# Mutating a minibinder against CsgH

The target is the curli-like amyloid fiber formation chaperone CsgH from an unclassified Rhizobium, possibly one domain of it: MNSRTLFGTTDDTRIKACGIAVLGTDWAEFSPFIQAADDFNGSFEIGVVKTSRSGTSQTRQTNRIHVGVFAGTQIRLDRPASVALQMKVMDETGKVVCHLAQSIELDAASNL

The starting binder has 63 residues: DEDNSIEVTAKPNGDKELIIEIKQKFIDSSGRLFEIIIYIRGRRATIRFRFRPRRFRIIIRFR

Predicted starting complex, target first:
Amino acid sequence: MNSRTLFGTTDDTRIKACGIAVLGTDWAEFSPFIQAADDFNGSFEIGVVKTSRSGTSQTRQTNRIHVGVFAGTQIRLDRPASVALQMKVMDETGKVVCHLAQSIELDAASNL
Amino acid sequence: DEDNSIEVTAKPNGDKELIIEIKQKFIDSSGRLFEIIIYIRGRRATIRFRFRPRRFRIIIRFR
């Protein structure tokens, strides 16, 4: 079992932490997280580009954050794959208060 | 203000199955939790709702 956390960049005190948790088993599970002030309102965007021998995909999701609450999302991709991740959190004015852009390689799901 | 959306563009390789699962949760203006599950396998997509949202944009394209 492998897990790792990709941290986003934030310069805004309303955001304590942001990023994407990656849990590794037969699937790679991507779980964005946002620790925001209890009164924060804004939006969350994530883009995920998967490239593999089985094909390619591009996913884009947008969610609201209301009174500091981000209900969450999970994206599960099979292995092996190359994954490009882009994530943003914005306040009500459209100011980017967290961003992450990172590519990762997912190895084959094998325990030989 | 229902700004929740999911867009997926998938280009499966005909020799192999592309598999993607997306589970998205969101809270509407009344504080109610909704969940959407999108499962893509090859050139087929299944969409499930735990509670049906009034406004939500889903676009799935295969190329």

The site consists mainly of two stretches of the target, K50 to R64 and V69 to D78, largely in strand form, plus its W27. The binder's first strand pairs with the former through backbone hydrogen bonds, and its second strand pairs with the latter.

All structures and binding changes described here are computed predictions, not laboratory observations. Each design is made from, and compared with, the baseline: the best design so far, initially the starting one.

## N4→L, I6→W and E21→D

How does this trio fare? It ranks far lower, with no reliable bound pose. In the baseline, binder N4 hydrogen-bonds to the target's R64 backbone, I6 rests against target Q61, and E21 forms a salt bridge with target R76. Leucine has no polar side chain, tryptophan is bulky and aspartate has less reach, so any of them could be responsible.

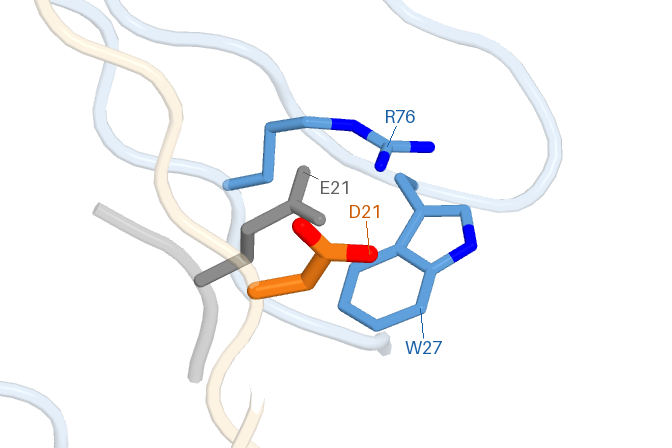
E21→D overlaid on the baseline pose near target W27 and R76, with the old side chain gray, the new one orange and target residues blue. Each close-up shows one of several predicted models, with close polar atoms joined by dashes; the text follows the consensus of the predictions, so the two can differ.

## Q24→P

What does proline do in the second strand? It is predicted to weaken binding greatly, and no dependable complex emerges. Binder Q24 hydrogen-bonds to target N63 and lies against target T73. Proline removes the side-chain amide and suits strands poorly, so it probably disturbs the neighboring backbone pairing too.

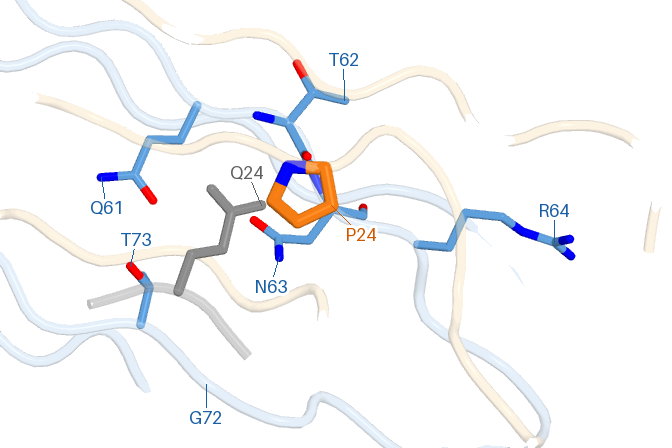
Q24→P overlaid on the baseline pose near target N63 and T73.

## L18→D

Can this loop position take a charge? The design ranks about level, so the baseline stands. Binder L18 lies against target K50, S54 and G55. Aspartate gains a salt bridge to K50 and a hydrogen bond to target S52, but sits near the negative target D78. Attraction and repulsion may cancel.

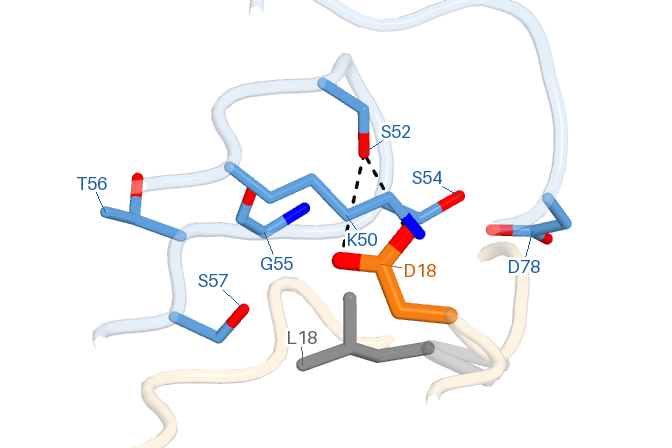
L18→D with target K50, S52, S54 and D78.

## E7→G, N13→M and I20→Y

What follows from these three mutations? The design underperforms in silico. Binder G7 keeps its backbone bond to target R60, though glycine tends to destabilize strands. M13 loses asparagine's hydrogen bond to the target's R53 backbone, while Y20 still touches target S57 and L77. Their effects cannot be separated.

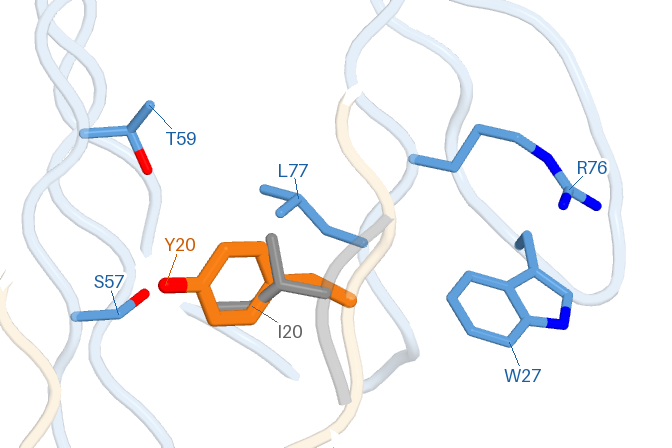
I20→Y with target S57, T59 and L77.

## I19→M

Does a more flexible side chain help? Predicted binding is essentially unchanged, and I19 stays. Methionine meets target W27 as isoleucine does, although a backbone hydrogen bond to target K50 disappears. Either nonpolar residue seems to serve similarly.

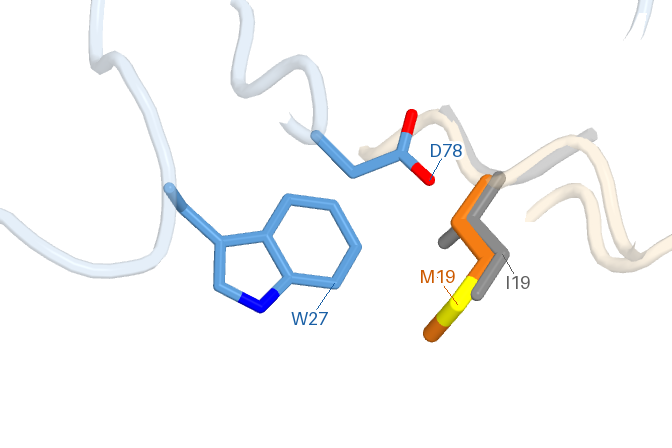
I19→M with target W27 and D78.

## D1→Y, I6→H and K11→Q

Where does this combination rank? Lower than the baseline. Binder D1 only grazes target R64, and tyrosine finds no lasting partner. H6 still meets target Q61, and Q11 keeps the backbone bond to target T56. Binder N4 loses its bond to the R64 backbone, hinting at a loosened N-terminal end.

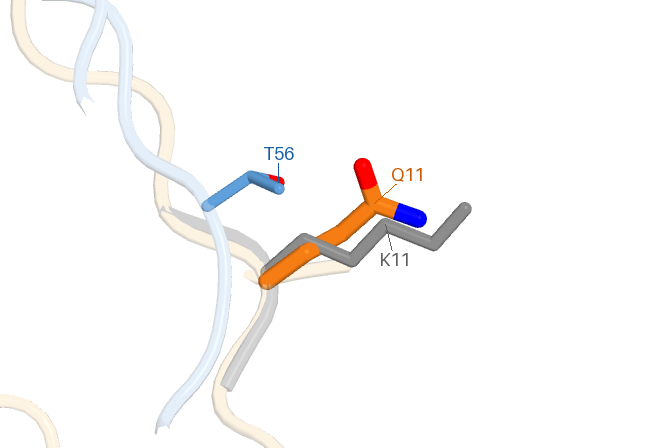
K11→Q beside target T56.

## K11→R, I20→E and K25→A

Is this set tolerated? It is predicted to weaken binding sharply, leaving no trustworthy pose. Binder position 11 keeps its charge, but glutamate replaces a nonpolar contact with target L77, and alanine shortens the side chain against target A71. A charge beside L77 is a plausible culprit, though it is not tested alone.

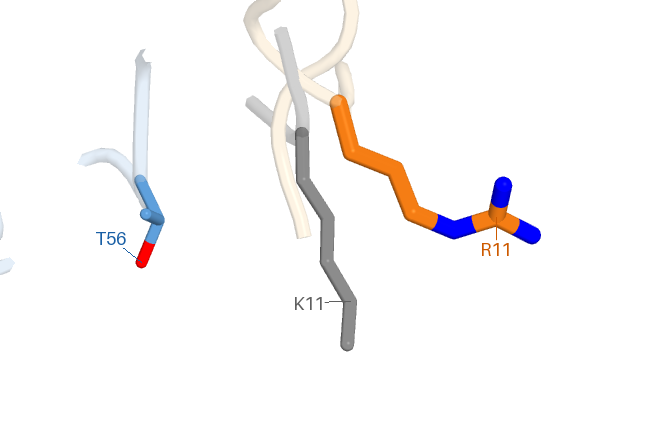
K11→R beside target T56.

## E7→F, N13→D and L18→M

What happens with two loop mutations and a new aromatic residue? The design ranks far lower, and its placement is uncertain. Binder E7 pairs with target R60 through its backbone, while N13 and L18 flank the target's turn around S54. Aspartate cannot donate a hydrogen bond as asparagine can, which might cost the link to the target's R53 backbone, but the cause is unresolved.

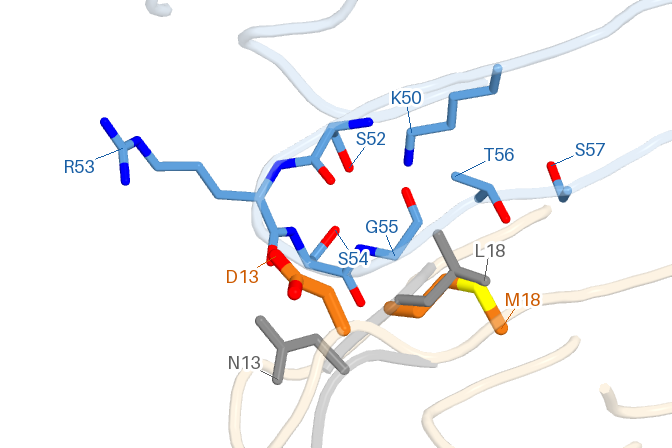
L18→M and N13→D overlaid on the baseline pose near target K50, R53, S54 and G55.

## N13→Q, E21→Q and K25→H

How do these polar swaps compare? They perform about the same in silico and are not kept. Binder Q13 loses the bond to the target's R53 backbone but still pairs with target S54. Q21 trades the salt bridge with target R76 for a hydrogen bond, and H25 retains contact with target A71 and G72. Neither lost interaction appears indispensable.

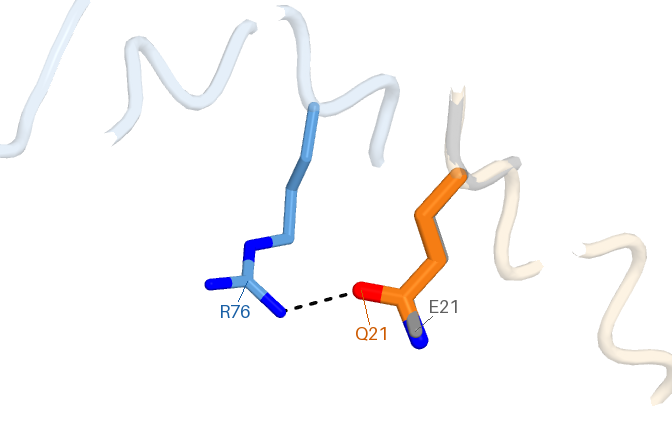
E21→Q beside target R76.

## N4→Q, K16→I and F26→V

What do these substitutions yield? A large predicted weakening, with no convincing pose. Glutamine lengthens the binder side chain that bonds to the target's R64 backbone, isoleucine replaces a loop lysine against target S54, and valine shrinks a residue that scarcely reaches the target. Altered binder folding could contribute, but no single mutation can be blamed.

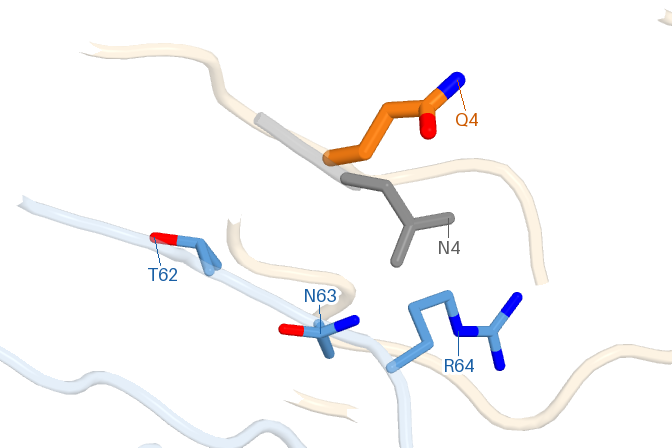
N4→Q overlaid on the baseline pose near target T62, N63 and R64.

## D1→A

Does the first residue matter? Its replacement underperforms badly in silico, and the complex becomes uncertain. Binder D1 only brushes target R64. Lost charge attraction is conceivable, but so faint a contact does not explain so large a drop.

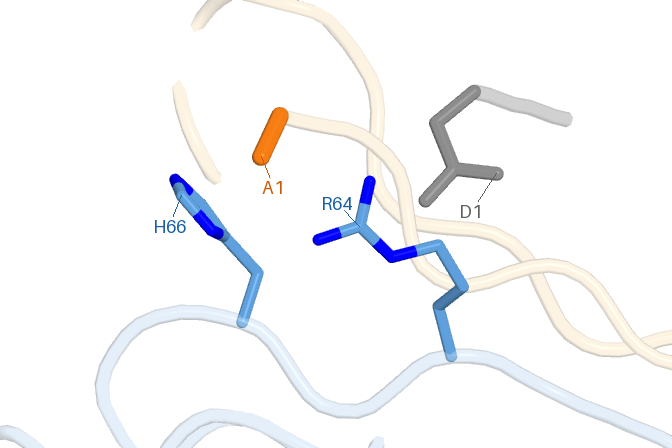
D1→A overlaid on the baseline pose near target R64 and H66.

## I22→K

Can lysine replace this isoleucine? It is predicted to weaken binding. Binder I22 sits against target T59 and I75. Lysine keeps both contacts and adds hydrogen bonds to target Q61 and T73, but binder Q24 loses its bond to target N63. The new bonds probably fail to repay placing a charge in a partly nonpolar spot.

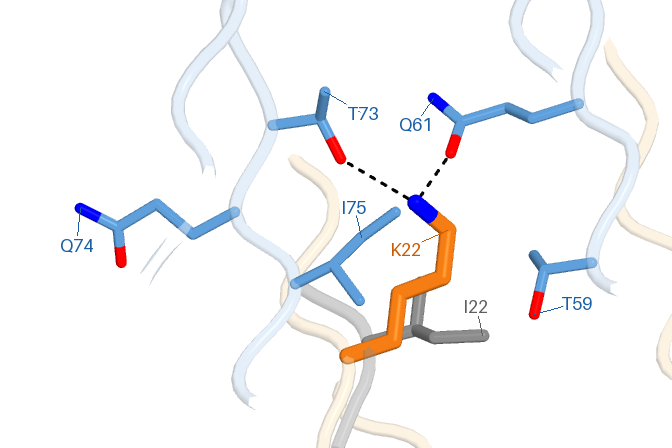
I22→K with target T59, Q61, T73 and I75.

## L18→Y

What about an aromatic ring here? The design ranks much lower. Tyrosine hydrogen-bonds to target T56 and S57 but gives up leucine's contact with target K50. Binder K16, I19 and I20 each lose a contact as well, suggesting that the ring displaces its neighbors.

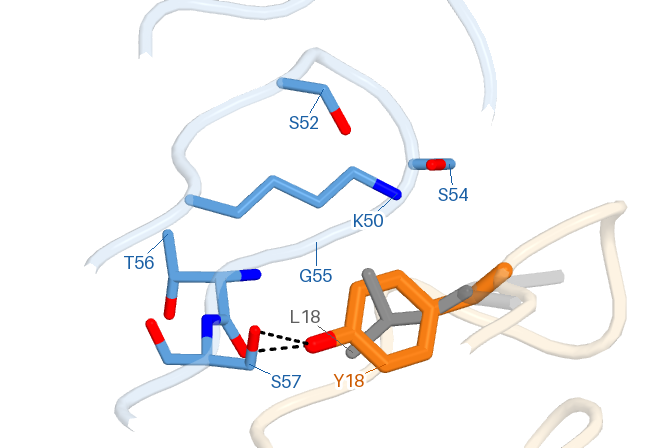
L18→Y with target K50, S54, T56 and S57.

## I20→V

What does removing one carbon do? It is predicted to strengthen binding, and V20 enters the baseline. Valine keeps the nonpolar contact with target L77 and drops the one with target S57. A compact, strand-favoring residue may fit more comfortably, though the contacts alone do not explain the gain.

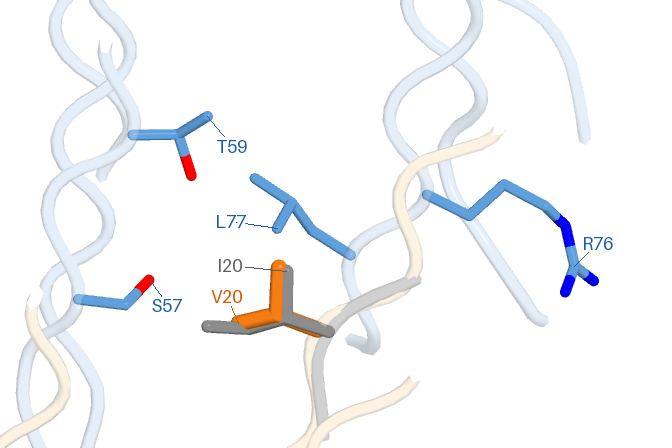
I20→V with target S57, T59 and L77.

## D3→T, T9→A and P12→R

How do these mutations in and near the first strand fare? They underperform by a wide margin in silico. Binder D3 rests against target R64, whereas threonine is uncharged and hardly reaches it. A9 keeps the backbone bond to target Q58, and R12, like proline, only skims target S54 and G55. Lost attraction or altered backbone preferences could be responsible.

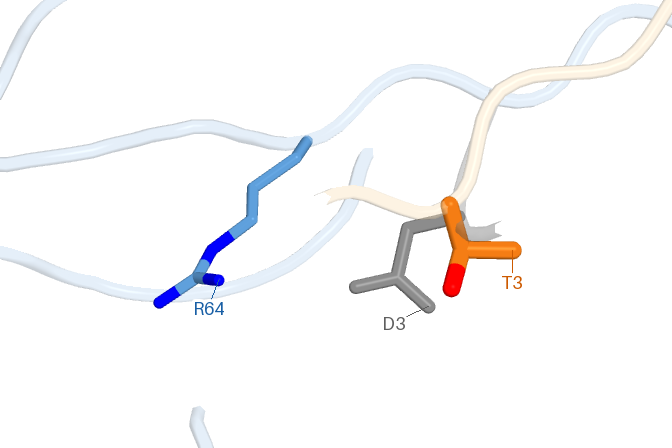
D3→T beside target R64.

## I19→R, K25→R and I36→V

What comes of two arginines and a valine? The design outperforms the baseline in silico and replaces it, carrying all three mutations forward. Binder R19 keeps the contacts with target W27 and K50 and adds a salt bridge to target D78. R25 adds hydrogen bonds to target N63 and the A71 backbone. Position 36 has no lasting target contact with either residue. This comparison alone cannot divide the credit.

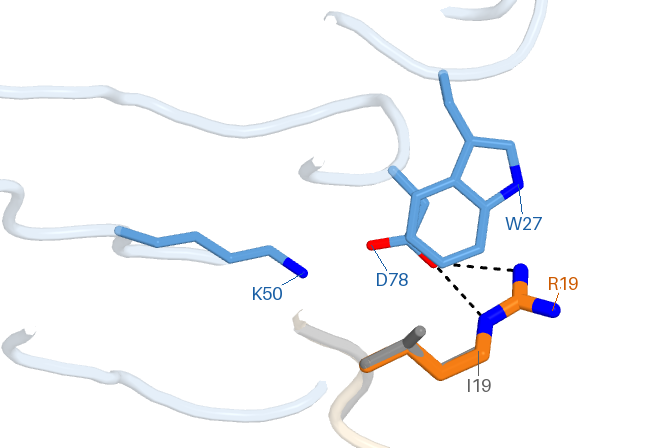
I19→R with target W27, K50 and D78.

## L18→I, I22→L and K23→P

Can the binder absorb these changes? The design ranks far lower and has no reliable pose. Two swaps reshape nonpolar side chains, at binder 18 near target K50 and binder 22 near target I75. K23 bonds to target Q74 through both backbone and side chain. Proline lacks the backbone NH used in strand pairing, making it the likeliest suspect.

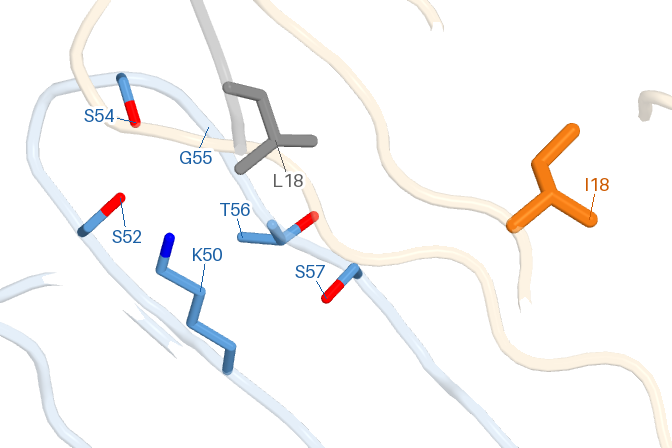
L18→I overlaid on the baseline pose near target K50, S54, G55 and T56.

## R19→I

What if position 19 alone reverts? Binding is predicted to weaken greatly. Isoleucine retains the contacts with target W27 and K50 but loses the salt bridge to target D78, and binder V20 no longer touches target I75. This isolates R19 as important in this baseline, probably because its long chain lies against W27 while its charge reaches D78.

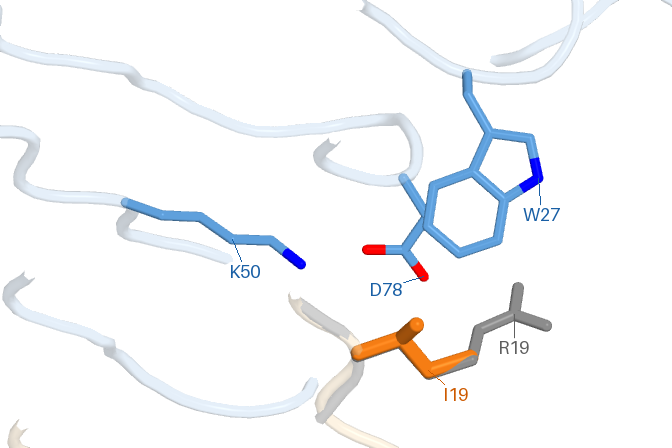
R19→I with target W27, K50 and D78.

## K11→E, K23→R and I27→Y

How does this group rank? About even with the baseline, which is retained. Binder E11 keeps the backbone bond to target T56 despite the reversed charge. R23 still pairs with target Q74 but loses the side-chain hydrogen bond, while Y27 meets target V69 and A71 more fully than isoleucine does. Small gains and losses may offset each other.

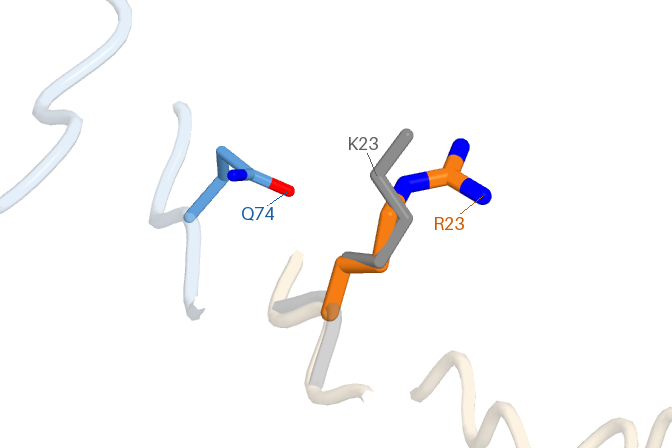
K23→R beside target Q74.

## What this target wants from a binder

The best design carries I19→R, I20→V, K25→R and I36→V, and ranks far higher than the start, with a confidently predicted interface: DEDNSIEVTAKPNGDKELRVEIKQRFIDSSGRLFEVIIYIRGRRATIRFRFRPRRFRIIIRFR

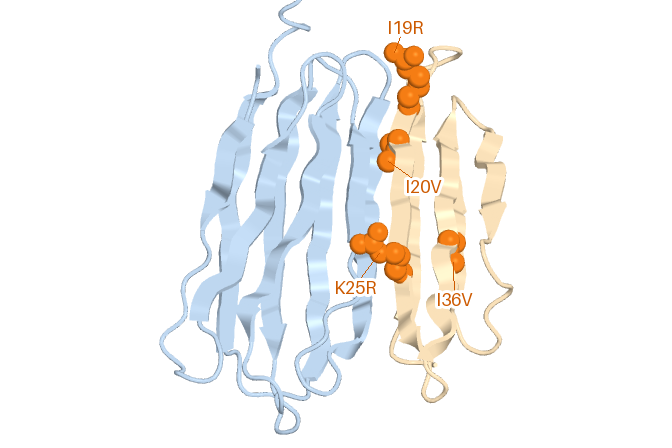
The final complex, with the target pale blue, the binder pale orange and side chains that differ from the start as orange spheres.

The predictions favor two intact pairing strands. Binder positions 5, 7, 9 and 11 bond to the backbone of target T62, R60, Q58 and T56, while binder 21, 23 and 25 pair with target R76, Q74 and G72.

Among binder side chains, they favor arginine at 19 for target W27 and D78, compact valine at 20 for target I75 and L77, and nonpolar isoleucine at 22 for target T59 and I75. Leucine or aspartate serves at 18, and glutamate or glutamine appears acceptable at 21, facing target R76. With less certainty, they support arginine at 25 near target A71 and keeping binder D1, D3 and N4 near target R64.

They disfavor proline in the second strand, tyrosine at 18, lysine at 22 and alanine at 1. Extra hydrogen bonds do not guarantee better predicted binding when the side chain making them disturbs its neighbors.